Side chain swaps in a minibinder against a nucleoside triphosphate pyrophosphatase

Our starting design was a helical minibinder of 82 residues, with no reliably predicted way of sitting on its target, a nucleoside triphosphate pyrophosphatase from Synechococcus sp. All structures and binding effects here were computed by a model, not measured in a laboratory.

The target sequence: MLPPIVLASQSPARRQLLKAAGIPFRVQPSYFDESQIKSSDPVELVQKLASAKAEVVAAQQREPVLVVGADSVLYLDGEILGKPPNALEAERRLRQMRGEVGELYTGHALIDTKQNRRLTHYAVTRVFFAKPSDEEIRAYVATGEPLNCAGCFAIDGRGSLFVERIEGCPGNVIGLSLPLLRRMMQELGYSLTDAWS

The starting binder: QGGEITDEQYEQLRKGFIAYIKREYARYGLTPEDAEEIIRALTDAEALREFLRRHPLAAYAFKDFLLSYGFELEDYLRYLER

Structure prediction before any mutation:
């Protein structure tokens, strides 16, 4: 009943979220050039990027599938922060985030090639950052972890040391809101719990 | 399930990482010359180990790339050495 799920993302964190939830899937990266989409509105940006990535992957499929696309940015002090371009900028951003409250936006796209339908939604989670020292920030960036993370941190990795609390879905901060995905699947007539049998 | 990489998976991983690193090498502190070196090293376990030892951020990038497909660095190296 549930078509095979294809995750249009290279994010190990998104893969781990689905794996931990017992949802079978395969990965097919989109390689979409994200610089093609620009917006000063974080909601518009993440939804357009999630949709674009899912569309590229869906076009490559030869069988009925459900394609999941996602994109995340940190919104802080009116600025949209995606992945840093290098280690120096990652350090600068981590200093900017120190002691602040940011908003983690994740866009979600779901393309059902069996029904020829698509959905786009987003979720937002407030993130309350710790106050790491400059030395701690340098040590974190030296691990490499923040370089491939929107907002320069992974709450599910070493970056967990630097998040005091959140308000909202934790999976959304990691990169995919599973409760939102459940609702989107339901909107298409599927129950994700069918993946457990 | 173990982690053995098939010939087809190996080619997909190698080609995928080549495309990724050609775009993103500067993010990891690599020069274009470094990017060409790791690309050549993707077929040679000894060269790959040595490159990753010298470039820790690139090592993280490659390990992270492999993990997104469910593989560890050790799986890739075993494939190269078989």
């Amino acid at each position: 009943m549930l078509p095979p799920i294809v995750l249009a993302s290279q994010s190990p964190a998104r893969r781990q979220l689905l794996k931990a939830a017992g949802i079978p899937f395969r990965v097919q990266p989109s390689y979409f050039d994200e610089s093609q989409i620009k917006s000063s509105d974080p909601v518009e940006l993440v939804q357009k990027l999630a949709s674009a990535k899912a569309e590229v992957v869906a076009a490559q499929q030869r069988e009925p599938v459900l394609v999941v696309g996602a994109d995340s940015v940190l919104y802080l002090d009116g600025e949209i922060l995606g992945k840093p371009p290098n280690a120096l900028e990652a350090e600068r951003r981590l200093r900017q985030m120190r002691g602040e409250v940011g908003e983690l936006y994740t866009g979600h796209a779901l393309i059902d090639t069996k029904q020829n339908r698509r959905l786009t939604h987003y979720a937002v989670t407030r993130v309350f950052f710790a106050k790491p020292s400059d030395e701690e920030i340098r040590a974190y960036v030296a691990t490499g972890e923040p370089l491939n993370c929107a907002g320069c941190f992974a709450i599910d990795g070493r970056g967990s040391l630097f998040v005091e609390r959140i308000e909202g879905c934790p999976g959304n901060v990691i990169g995919l809101s599973l409760p939102l995905l459940r609702r989107m699947m339901q909107e298409l007539g599927y129950s994700l719990t069918d993946a457990w049998s | 399930q173990g982690g053995e990489i098939t010939d087809e998976q190996y080619e997909q991983l190698r080609k995928g990482f080549i495309a990724y690193i050609k775009r993103e090498y500067a993010r990891y502190g690599l020069t274009p010359e470094d990017a060409e070196e790791i690309i050549r090293a993707l077929t040679d376990a000894e060269a790959l180990r040595e490159f990753l030892r010298r470039h820790p951020l690139a090592a993280y990038a490659f390990k992270d790339f492999l993990l997104s497909y469910g593989f560890e660095l050790e799986d890739y190296l075993r494939y190269l050495e078989r």

The first variant changed the binder's glutamine 1 to asparagine, alanine 26 to lysine and tyrosine 69 to phenylalanine. The predicted outcome was a gain of affinity, and this became the working design. The binder now had a definite placement: Asn1, in its opening loop, hydrogen-bonded to target Arg15, and Phe69, in its fourth helix, rested against target Gln10 and Pro29. Lys26, in the first helix, only grazed target Pro85 and Asn86. No swap could be credited individually.

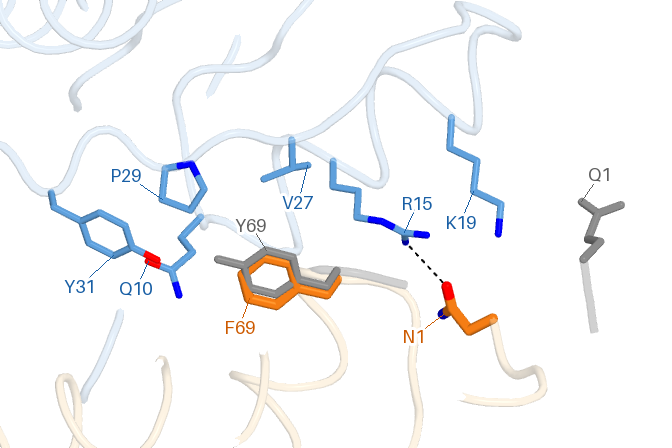
Tyrosine 69 to phenylalanine and glutamine 1 to asparagine, with old side chains gray, new ones orange, and target residues including Gln10, Arg15 and Pro29 blue. The close-ups each come from a single predicted structure, whose polar contacts are dashed; only those that persist from model to model count as bonds in the text.

With asparagine 1 to glutamine, aspartate 64 to asparagine and phenylalanine 69 to tyrosine, binding was predicted to be far looser than in the working design. The placement became uncertain again. Besides reversing two earlier swaps, this variant neutralized Asp64, a fourth-helix residue that had touched target Pro12 and hydrogen-bonded to target Asn148.

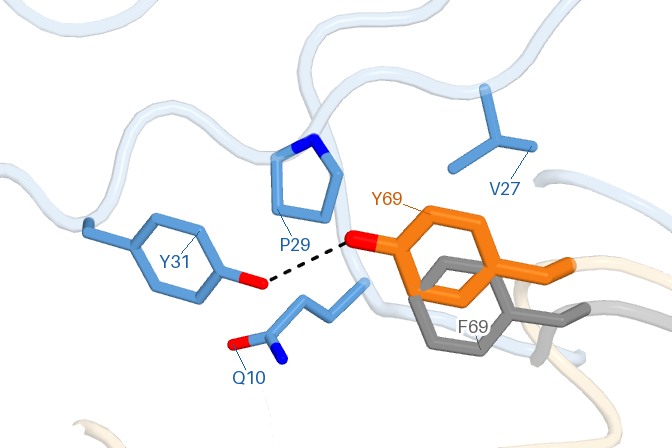
Phenylalanine 69 to tyrosine, with target Gln10, Val27, Pro29 and Tyr31.

Our model estimated that serine 68 to asparagine diminished binding. Ser68 had sat in the fourth helix against target Gln10 and Pro12, and with asparagine the binder could not be reliably placed. Perhaps the larger amide lacked room.

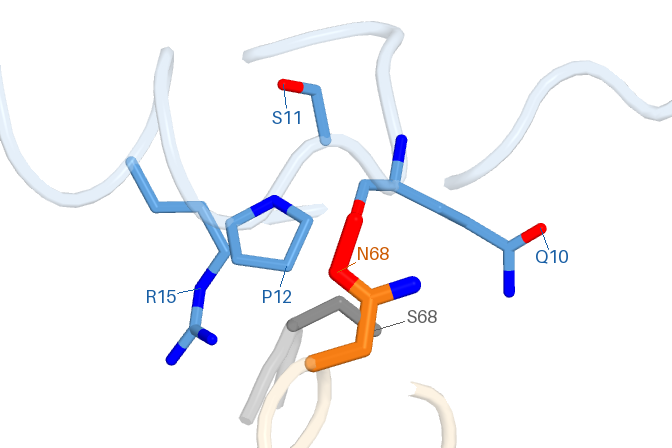
Serine 68 to asparagine, with target Gln10, Ser11 and Pro12.

Given aspartate 64 to asparagine and serine 68 to glutamine, the model expected greatly diminished binding. Both original residues had leaned on target Pro12, and no dependable arrangement remained. The lost charge, the added bulk or both could have been responsible.

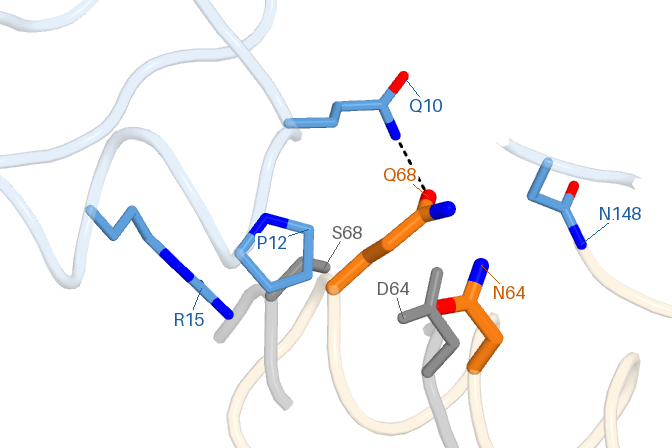
Serine 68 to glutamine and aspartate 64 to asparagine, with target Gln10, Pro12 and Asn148.

For serine 68 to alanine, the prediction was a gain of affinity, and the swap was kept. Alanine met the same target residues as serine, Gln10 and Pro12. A methyl group plausibly suited the nonpolar proline ring better than a hydroxyl, which is costly to bury without a partner.

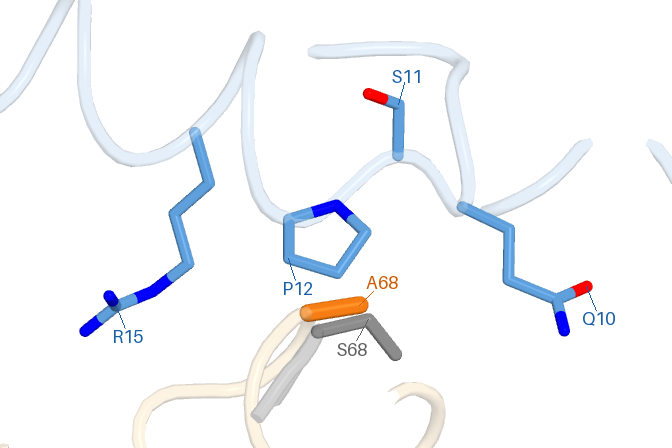
Serine 68 to alanine, with target Gln10, Ser11 and Pro12.

Arginine 23 to lysine, alanine 68 to phenylalanine and glycine 70 to glutamate gave a binder modelled as looser than the working design. Lys23 lost arginine's faint touch on target Tyr31. Phe68 spread across target Ser9 through Pro12, plus Val27 and Pro29, and Glu70, in a loop, formed a salt bridge with target Arg15. Binder Tyr28 also gained a hydrogen bond to target Asn148. However, binder Asn1, Arg27 and Asp64 lost contacts with target Arg15, Lys83 and Pro12, respectively, so the new contacts may have displaced more useful ones.

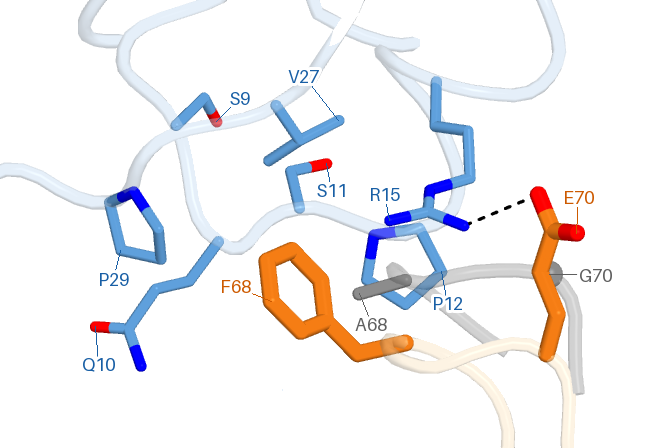
Alanine 68 to phenylalanine and glycine 70 to glutamate, with target Gln10, Pro12, Arg15 and Pro29.

Our model estimated that leucine 57 to serine sharply reduced binding. From the fourth helix, leucine had packed against target Leu147, whereas serine only skimmed that residue and its neighbours. Binder Phe69 also lost a contact it had by then made with target Val27. The hydrogen bond from binder Tyr28 appeared again, but apparently could not make up for the hydrophobic packing.

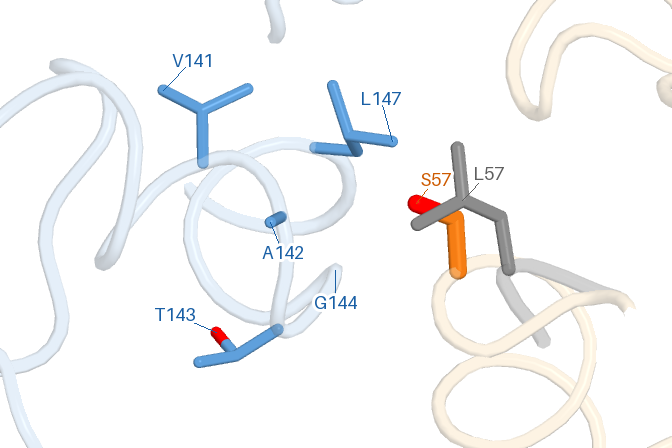
Leucine 57 to serine, with target Val141, Gly144 and Leu147.

Given arginine 27 to valine and aspartate 64 to glutamate, the expectation was weaker binding. Arg27 had stretched from the first helix along target Lys83, Pro85 and Leu147, hydrogen-bonding to the backbones of Pro84 and Leu147. Valine, short and nonpolar, scarcely reached that surface. Glu64 still touched target Pro12 but lost the hydrogen bond to Asn148, so either swap could have mattered.

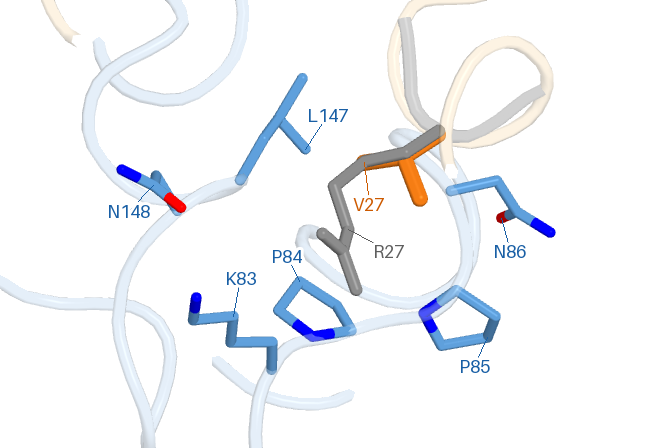
Arginine 27 to valine, with target Lys83, Pro84, Pro85 and Leu147.

For tyrosine 20 to leucine, leucine 57 to histidine and phenylalanine 69 to tyrosine, the predicted outcome was a large loss of affinity. Position 20 stayed marginal to the interface. His57 kept contact with target Leu147 and added a hydrogen bond to the Val141 backbone, while binder Tyr28 engaged target Asn148. Tyr69 held target Pro29 but lost Val27. Putting polar groups on two hydrophobic patches may have cost more than the new bonds returned.

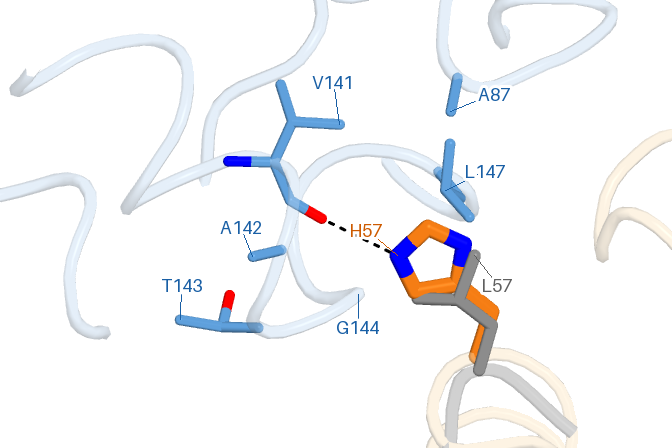
Leucine 57 to histidine, with target Val141, Ala142 and Leu147.

With phenylalanine 65 to glutamate, the computed binding was far looser than the working design's. This fourth-helix phenylalanine had merely brushed target Gln10, whereas glutamate hydrogen-bonded to both Gln10 and Tyr31. Those contacts did not explain the loss, though partly burying a charge might.

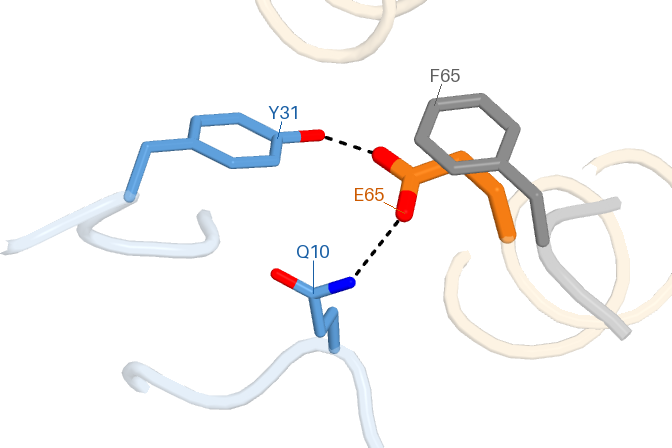
Phenylalanine 65 to glutamate, with target Gln10 and Tyr31.

Our model estimated that asparagine 1 to aspartate together with phenylalanine 65 to histidine boosted binding, and both swaps were carried forward. Asp1 replaced a hydrogen bond to target Arg15 with salt bridges to Arg15 and Lys19, while His65 made no lasting target contact. Binder Tyr28 and Tyr60 also picked up contacts with target Asn148. Charge pairing was a plausible explanation, although neither swap was tested alone.

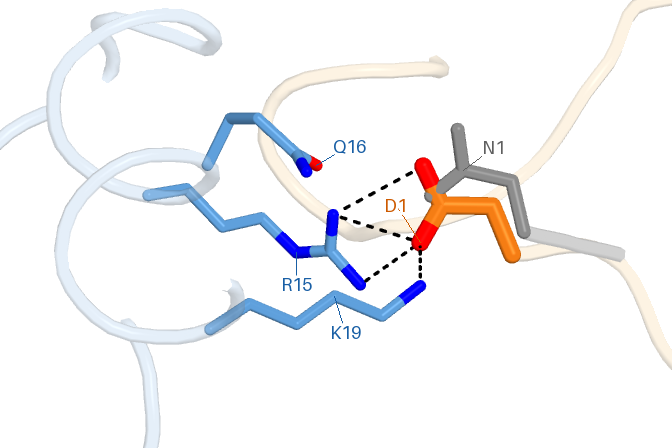
Asparagine 1 to aspartate, with target Arg15, Gln16 and Lys19.

Given phenylalanine 69 to methionine, the model expected essentially unaltered binding, so phenylalanine stayed. Methionine covered the same target residues, Val27 and Pro29, and binder His65 now touched target Tyr31. This patch seemed to need a hydrophobic partner, though not necessarily a ring.

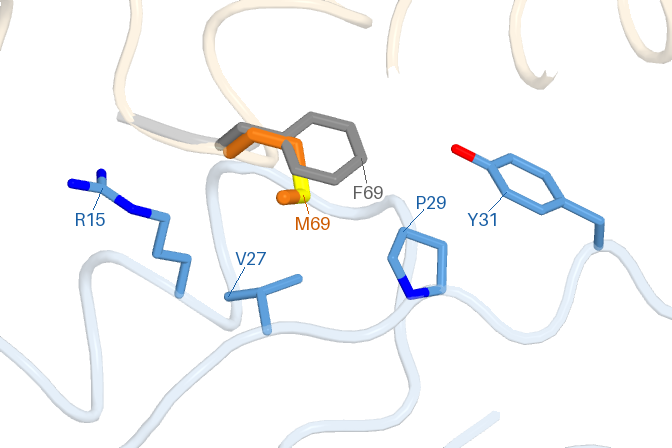
Phenylalanine 69 to methionine, with target Val27, Pro29 and Tyr31.

For leucine 67 to aspartate and alanine 68 to tyrosine, the prediction was a steep loss of affinity. Both original residues had nestled against target Pro12, and the binder's position was now unresolved. A charge beside the proline, a bulky ring in alanine's place, or both probably spoiled the fit.

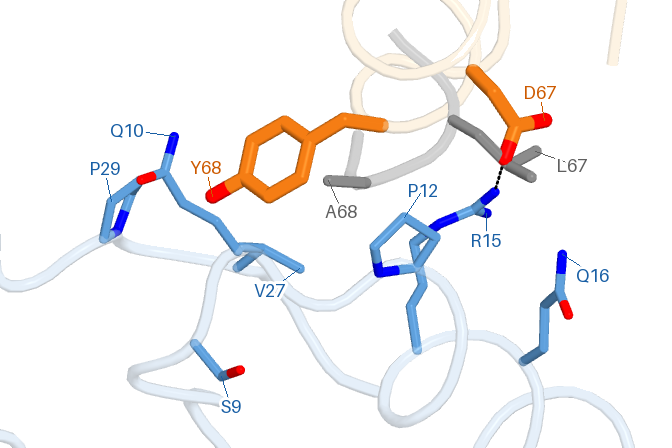
Alanine 68 to tyrosine and leucine 67 to aspartate, with target Gln10, Pro12 and Arg15.

Alanine 19 to isoleucine gave a binder predicted to be tighter than the working design, which it replaced. Alanine had made no consistent contact, but the larger hydrophobic side chain reached from the first helix to target Tyr31. Binder Arg23 also gained a hydrogen bond to that tyrosine's backbone and packed against target Asp33, suggesting that the swap helped seat this stretch of helix.

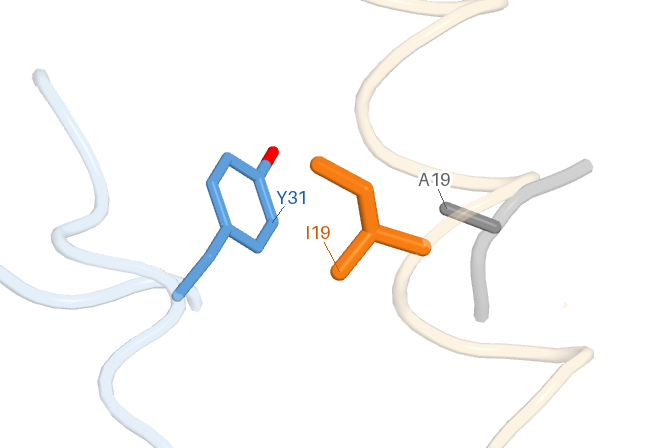
Alanine 19 to isoleucine, with target Tyr31.

Our model estimated that aspartate 1 to glutamine with alanine 68 to serine diminished binding. Neutral Gln1 only grazed target Arg15 and Lys19, giving up the salt bridges, while Ser68 kept alanine's contacts. Binder Tyr20 took over from Tyr28 in hydrogen-bonding to target Asn148. Since serine had already trailed alanine at position 68, the lost charge could not be assigned all the blame.

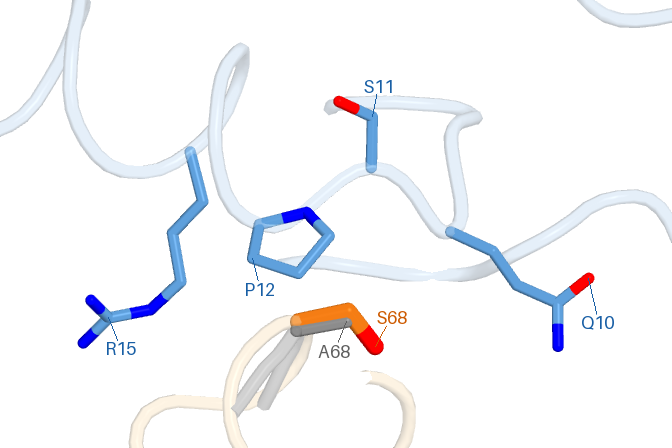
Alanine 68 to serine, with target Gln10, Pro12 and Arg15.

Given aspartate 1 to glutamate, the model expected about the same binding, and aspartate stayed. Both acids formed salt bridges with target Arg15 and Lys19, suggesting that charge mattered more than length at this end of the chain.

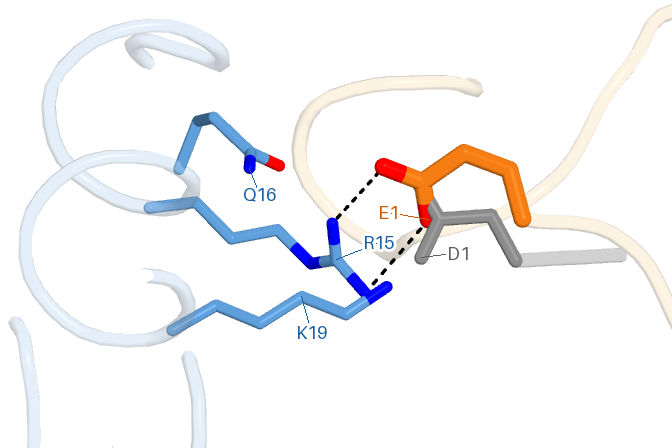
Aspartate 1 to glutamate, with target Arg15, Gln16 and Lys19.

The best design overall was therefore the variant that introduced Ile19, which also carried Asp1, Lys26, His65, Ala68 and Phe69. It was predicted to bind far better than the start, through a confidently modelled interface.

Its sequence: DGGEITDEQYEQLRKGFIIYIKREYKRYGLTPEDAEEIIRALTDAEALREFLRRHPLAAYAFKDHLLAFGFELEDYLRYLER

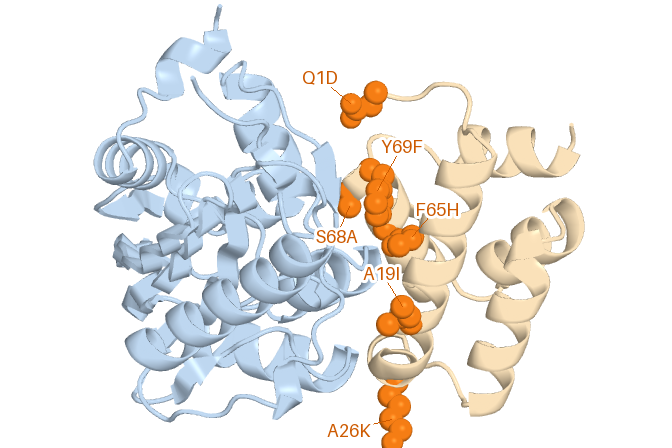
The whole final complex, with the target pale blue, the binder pale orange and side chains that differ from the start as orange spheres.

So what did this target want from a binder? The predictions favored an acid at binder position 1, facing target Arg15 and Lys19. Along the fourth helix, they favored hydrophobic partners: leucine at 57 for target Leu147, phenylalanine or methionine at 69 for target Val27 and Pro29, and a small alanine at 68 for target Gln10 and Pro12. In the first helix, they favored isoleucine at 19 against target Tyr31.

Binder Asp64 and Leu67 beside target Pro12, and the long Arg27 bonding to the target backbone, also looked worth keeping, though they were only replaced in combinations. Binder Arg23, Tyr28 and Tyr60 completed the modelled interface. The predictions generally went against variants with polar residues at 57, 67 or 69, anything larger than alanine at 68, or glutamate at 65, even when those variants gained hydrogen bonds.